Engineer: The target is a CARD domain-containing protein from Pseudocrenilabrinae: FAGASVAKNHFVDERRSKLIQRVSNITPILDDLLQKDFIDEEVYADIRAHKTSQEKMRNLLSHIVKDGDTSKEAFYQVLRKHQKMLIENLIQNSTK

The starting nanobody, numbered sequentially, is: EVQLVESGGGLVQAGGSLRLSCVASGITLSKIAVAWYRQPPGNERDWVATIHLDYIVYADSVKGRFTVSRDNAKNTLYLQMNSLEPEDTATYYCWDTDNYIWGQGTLVTVSS

Structure prediction before any mutation:
């Protein structure tokens, strides 16, 4: 067991501001979360009604965090699918 | 063909420890995100912990008690469970998040 770094909090909590700032294409992420039943149609429509990607992400994170650790992990995996390079960069550069 | 096989479950008294193993074939565990989930009797599967690259994270309910590790030479993921409580009773699964493959599960029963 060498080289592993144990996060104090879940990735989506620790990287909240970076996710808000750097994730610009939210729609594929929302589609995937809806398909997986982690958000419902009402939440999906509400998030899409916001004008900026920052507000969309802010509101999405608010829903995800309220639903608990299993929802945070589901969101992390959807982020990895659609934003792989960004997510790997944020993991490797955790001290920045 | 990707396969994940969990083992190491059993009956243990509260306060005790168990170490679960998940042996993978058809994939290299160090190159993917792999997670532990558990399904308490009559309930849905809950996320327990994830390891991806050099990133490890735990659900709040297990922090400080459970430890994930990976042996790359054996292509095996471990879950060391300490200070077990009756609420930890569940079937434990490893999960390949990239290929959407579950193992068959290993039952852990914690008696009071």
């Amino acid at each position: 067991f060498a080289g592993a770094s144990v996060a104090k909090n879940h990735f989506v909590d620790e990287r909240r501001s970076k996710l808000i700032q750097r994730v610009s294409n939210i729609t594929p992420i929302l589609d995937d979360l809806l398909q997986k039943d982690f958000i419902d149609e009402e939440v999906y429509a509400d998030i899409r009604a916001h004008k900026t990607s920052q507000e969309k992400m802010r509101n999405l994170l608010s829903h995800i965090v309220k639903d608990g650790d299993t929802s945070k992990e589901a969101f992390y995996q959807v982020l990895r699918k659609h934003q792989k390079m960004l997510i790997e960069n944020l993991i490797q550069n955790s001290t920045k | 063909e990707v396969q994940l096989v969990e083992s190491g479950g059993g009956l243990v008294q509260a306060g005790g420890s168990l170490r679960l193993s998940c042996v993978a074939s058809g994939i290299t565990l160090s190159k993917i995100a792999v997670a532990w989930y558990r399904q308490p009797p009559g309930n849905e599967r809950d996320w327990v912990a994830t390891i991806h690259l050099d990133y490890i994270v735990y659900a709040d309910s297990v922090k400080g008690r459970f430890t994930v590790s990976r042996d790359n030479a054996k292509n095996t993921l471990y879950l060391q469970m300490n200070s077990l409580e009756p609420e930890d009773t569940a079937t434990y699964y490893c999960w390949d998040t990239d290929n959407y493959i579950w193992g068959q599960g290993t039952l852990v029963t914690v008696s009071s």

How does it sit?

Analyst: Its CDR2 runs along the target's N-terminal stretch and reaches I91, framework W47 lies against target H10, D69 and E73, and CDR3 meets target Q77 and R80. All structures and effects here are computed, by comparing predicted interfaces, rather than measured.

Engineer: The first swap is H52F. Binder H52 hydrogen-bonds to target Y76 and R80 and rests against R80 and I91. Gain, loss or no change?

Analyst: A large predicted loss, with no reliable pose. Phenylalanine cannot make those hydrogen bonds, which this design may depend on.

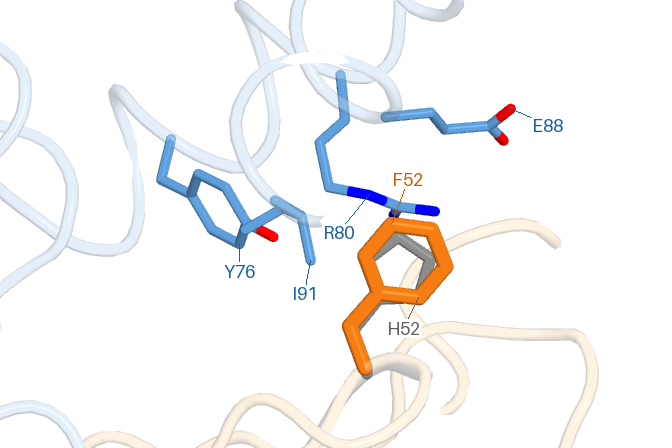
H52F beside target Y76, R80, E88 and I91, with the old side chain gray, the new one orange and target residues blue. In every panel, a dashed line is a polar contact in that particular model; the discussion ignores those that don't recur across predictions.

Engineer: Binder L53 grazes target Q92. Is it true that L53I would leave binding unaffected?

Analyst: No, predicted binding drops and the pose becomes uncertain. So light a contact doesn't explain that; branching nearer the backbone may strain CDR2.

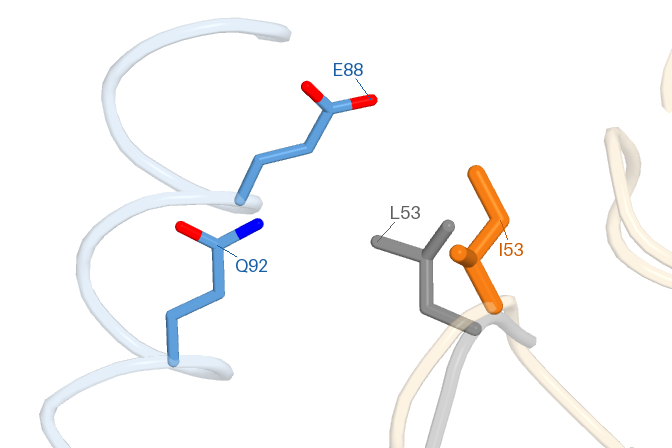
L53I overlaid on the earlier pose, near target E88 and Q92.

Engineer: Binder Y58 touches target V6, A59 touches D69, and D98 forms a salt bridge with R80. Does Y58D/A59P/D98S do anything to binding?

Analyst: Yes, it is predicted to weaken it greatly, leaving no credible pose. Losing the salt bridge could contribute, but the three swaps can't be separated.

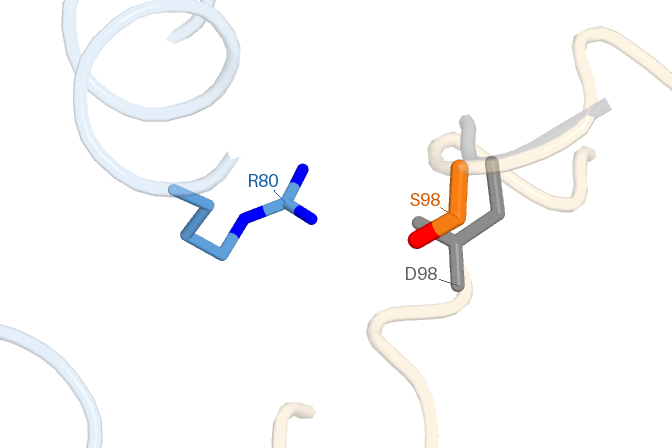
D98S beside target R80.

Engineer: Binder D54 pairs backbone to backbone with target S5. Is D54N good or bad for binding?

Analyst: Good, by prediction, so it joins the baseline, our best design so far. The same backbone bond persists, so contacts don't explain the gain. Shedding a charge at the interface may help.

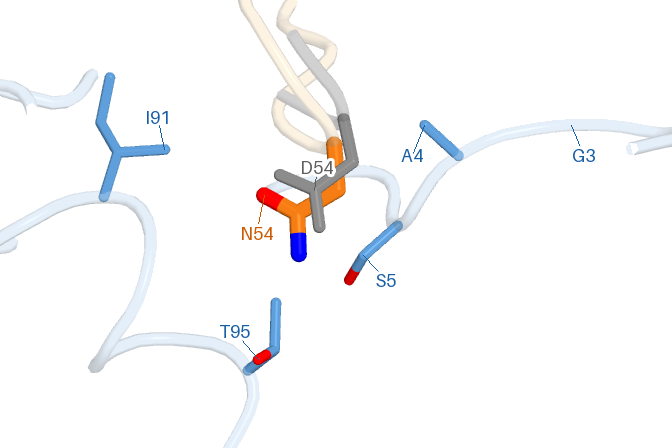
D54N among target G3, A4, S5, I91 and T95.

Engineer: Binder H52 still bonds to target Y76 and R80. Might H52F bind more poorly on this baseline?

Analyst: Yes, much poorer binding is expected, again without a dependable pose. N54 apparently doesn't make up for histidine's bonds.

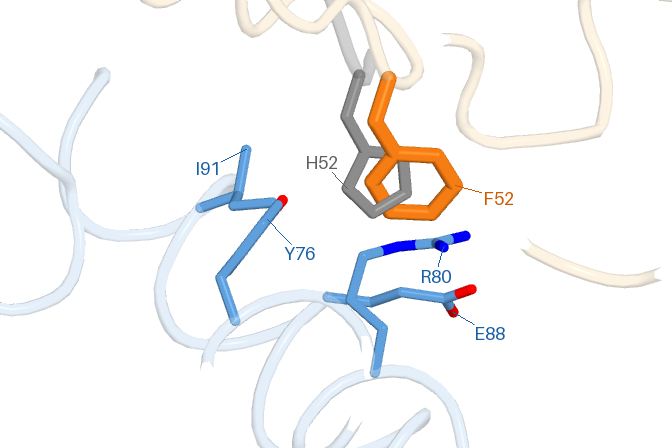
H52F with target Y76, R80, E88 and I91.

Engineer: Next is T50S/I56P/Y100M. Binder T50 hydrogen-bonds to target E73, I56 touches A4 and V6 and pairs with the S5 and A7 backbone, and Y100 brushes K81. Gain, loss or no change?

Analyst: A heavy predicted loss, and no trustworthy pose. Proline lacks the amide hydrogen used in backbone pairing, making it a suspect, though only one of three.

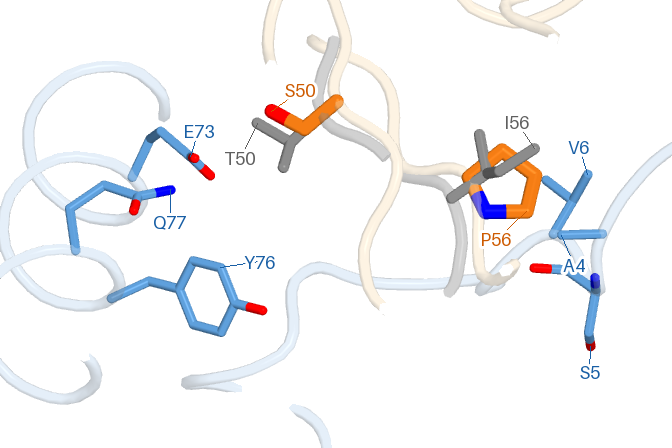
I56P and T50S overlaid on the earlier pose, near target A4, S5, V6, E73 and Y76.

Engineer: Would I56P alone, at that pairing with target S5 and A7, leave binding unaffected?

Analyst: No, modelled binding falls. P56 holds no stable contact, the pose moves, and backbone bonds from binder N54 to target S5 and binder W47 to target T70 disappear. That pairing probably helps position this design.

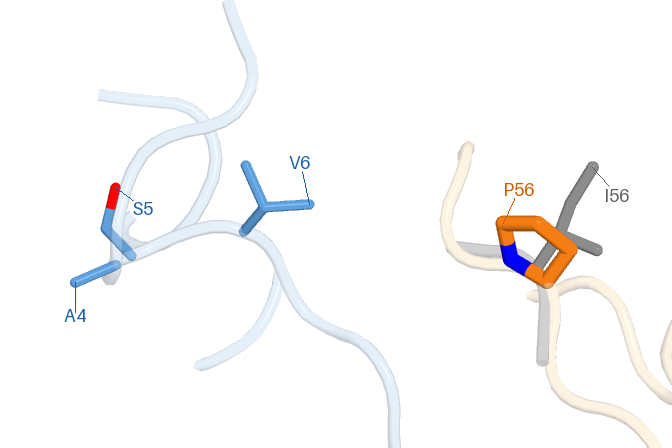
I56P beside target A4, S5 and V6.

Engineer: Binder V57 lies against target A7 and H10. Does V57A do anything?

Analyst: Not really, it's predicted to be neutral, and the baseline keeps valine. Alanine loses both contacts, suggesting they contribute little.

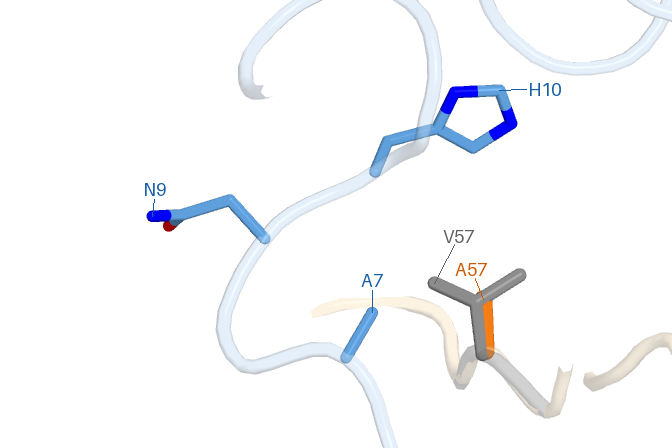
V57A near target A7, N9 and H10.

Engineer: In CDR1, binder A33 rests against target R80. Good or bad: A33S?

Analyst: Good in the prediction, and it enters the baseline. S33 only skims target Q77 and R80. Binder I51 and I56 pick up target F1, while binder H52 loses its packing against R80 and Y55 its packing against Y76. A hydroxyl may suit these polar surroundings, but the contacts give no clear cause.

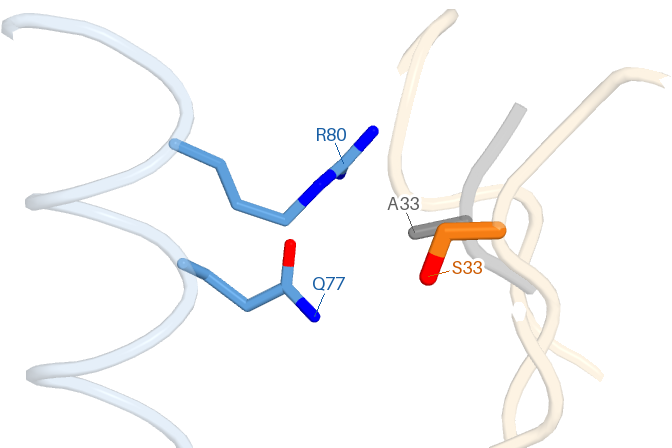
A33S beside target Q77 and R80.

Engineer: Now V34T/H52F/V57A. Binder V34 has no lasting target contact, H52 now touches only target I91, and V57 meets A7 and H10. Might this bind more poorly?

Analyst: No, it should bind far better, and all three swaps carry forward. F52 spans target R80, E88 and I91, T34 stays off the target, and A57 grazes N9 and H10. Binder S33 gains a hydrogen bond to target Y76 and packs against R80, and binder W47 bonds to target E73, though the backbone pairing with S5 goes.

Histidine had already lost its hydrogen bonds, so replacing it may now cost less, with S33 serving Y76 instead. No single swap can claim the gain.

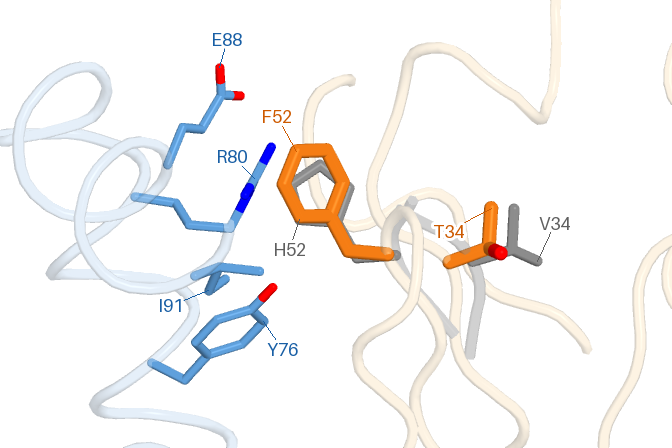
H52F and V34T, with target Y76, R80, E88 and I91.

Engineer: Then F52N, replacing the ring that lies across target R80, E88 and I91. Gain, loss or no change?

Analyst: A large predicted loss. N52 hydrogen-bonds to target Y76 and the S5 pairing returns, but the ring's packing goes, as do binder S33, T50 and Y55's contacts with Y76. Broad surface coverage seems worth more here than one polar bond.

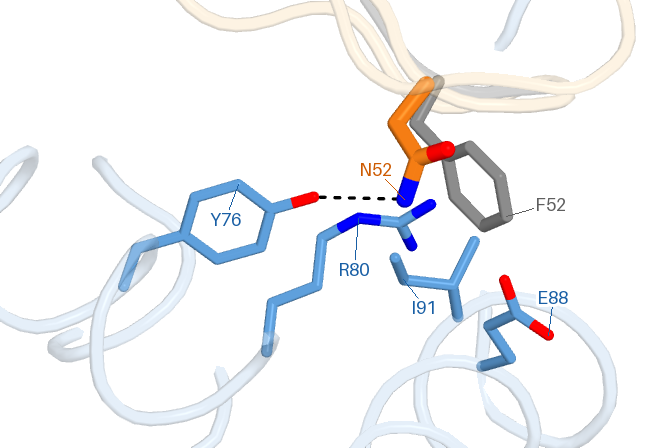
F52N among target Y76, R80, E88 and I91.

Engineer: Binder Y100 lightly touches target Q77 and K81. Is it true that Y100F would change nothing?

Analyst: No, binding is expected to drop, although F100 settles against K81. The contacts don't account for it; the hydroxyl may suit this polar edge.

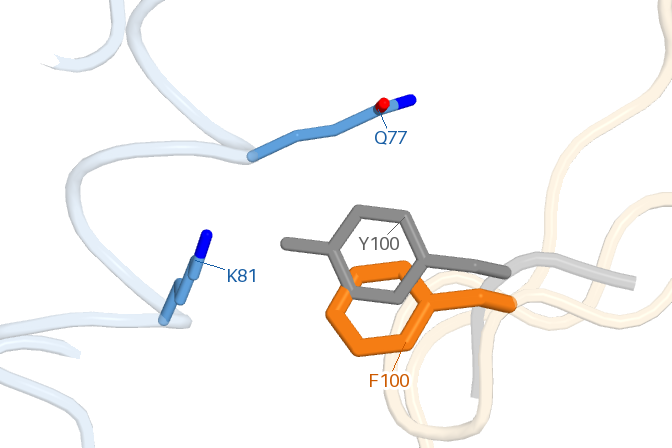
Y100F near target Q77 and K81.

Engineer: Binder T97 sits against target Q77. Does T97E affect binding?

Analyst: Yes, it weakens predicted binding sharply. E97 keeps that contact and adds a hydrogen bond to Q77, but brings its charge near target E73. Repulsion probably outweighs the new bond, and binder T50 also loses target Y76.

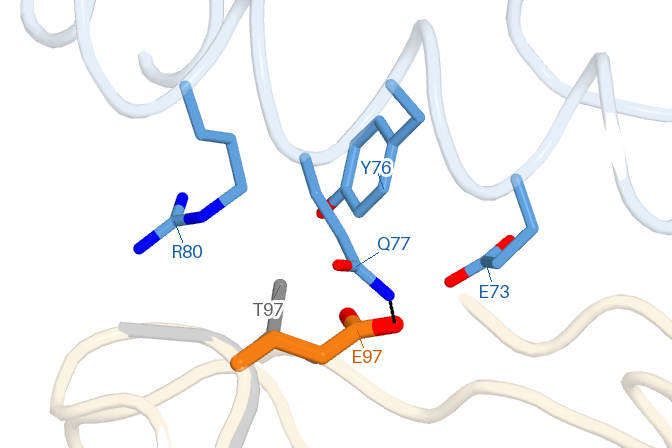
T97E among target E73, Y76, Q77 and R80.

Engineer: Back to binder Y100, at the fringe of target Q77 and K81. Good or bad: Y100W?

Analyst: Neither, as modelled, so tyrosine stays. W100 lies against target K36 and Q77 for no net benefit. Like tyrosine, it is an aromatic with a polar group, which may be what this spot prefers.

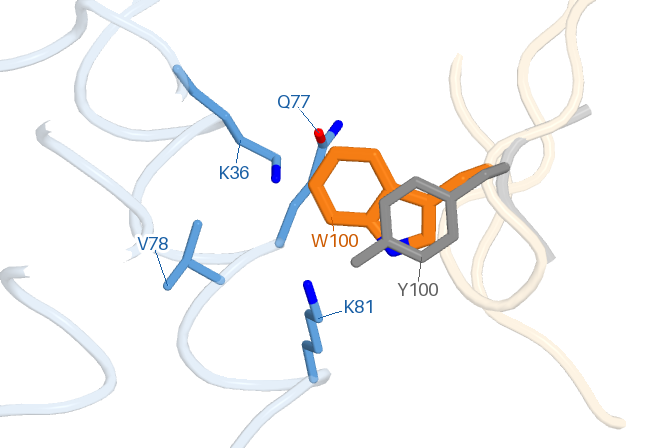
Y100W near target K36, Q77, V78 and K81.

Engineer: And Y100D, beside the same target Q77 and K81? Might it bind more poorly?

Analyst: Yes, poorer binding is expected. D100 makes no lasting contact, even with the lysine. Binder T97 gains a bond to target Q77, but binder S33 loses target Y76 and R80, and T50 loses Y76. Polarity without the ring seems insufficient.

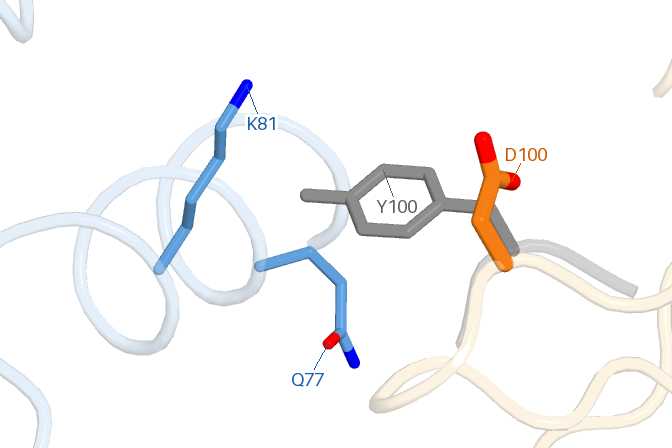
Y100D near target Q77 and K81.

Engineer: What about F52L, at the binder's contact with target R80, E88 and I91: gain, loss or no change?

Analyst: A large computed loss. Leucine keeps R80 and I91 but misses E88. The S5 pairing returns, while binder Y55 loses target Y76 and binder W95 loses target Q77. Being hydrophobic is apparently not enough; the flat ring probably fills this site better.

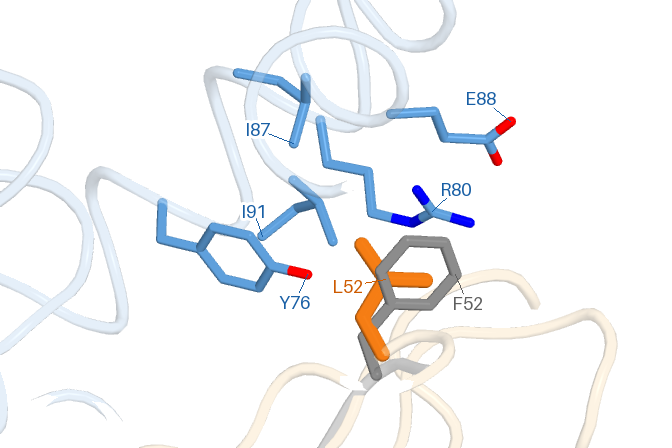
F52L among target Y76, R80, I87, E88 and I91.

Engineer: Binder D98 forms a salt bridge with target R80 but sits near the like-charged E88. Would D98Y leave binding unaffected?

Analyst: No, predicted binding falls steeply, with no convincing pose. The salt bridge likely outweighs any repulsion, consistent with the earlier variant containing D98S, though tyrosine's bulk could also interfere.

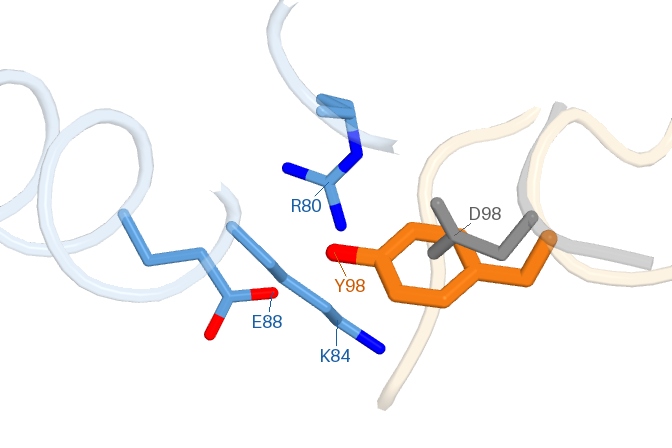
D98Y overlaid on the earlier pose, near target R80, K84 and E88.

Engineer: Binder T50 bonds to target E73 and touches Y76, L53 rests on Q92, and Y58 now has no stable contact. Does T50K/L53R/Y58F do anything?

Analyst: Yes, it greatly weakens predicted binding, and no pose is reliable. Lysine might complement E73 in charge yet be too long for threonine's space, but this step isolates none of the swaps.

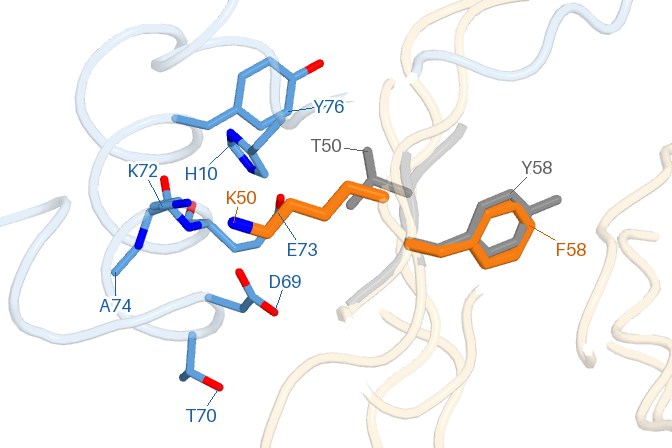
T50K and Y58F overlaid on the earlier pose, near target H10, D69, T70, E73 and Y76.

Engineer: Which design comes out best?

Analyst: The one carrying A33S/V34T/H52F/D54N/V57A, predicted to bind far better than the start, with a confidently modelled interface: EVQLVESGGGLVQAGGSLRLSCVASGITLSKISTAWYRQPPGNERDWVATIFLNYIAYADSVKGRFTVSRDNAKNTLYLQMNSLEPEDTATYYCWDTDNYIWGQGTLVTVSS

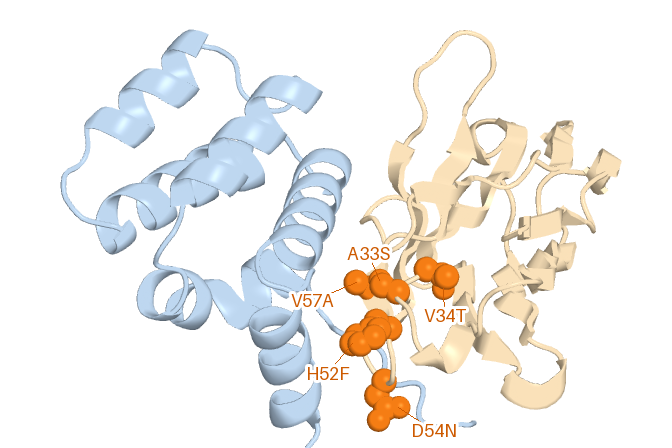
The final complex, with the target pale blue, the binder pale orange and side chains that differ from the start as orange spheres.

Engineer: So what does this target want from a binder?

Analyst: The predictions favor covering its helical face around E73, Y76, R80 and I91. On the binder, that means serine at 33 bonding to target Y76, an acid at 98 pairing with R80, and phenylalanine at 52 across R80, E88 and I91. That ring pays off only in the design that also carries S33, T34 and A57. Binder W47 and T50 supply bonds to target E73, and binder Y55 packs against target F11, Y76 and I91, though these three are never swapped alone.

The predictions also favor leucine over isoleucine at binder 53, asparagine over aspartate at 54, and tyrosine or tryptophan at 100. They argue against proline at 56, an acid at 97 near target E73, tyrosine in place of the acid at 98, and leucine or asparagine in place of the ring at 52.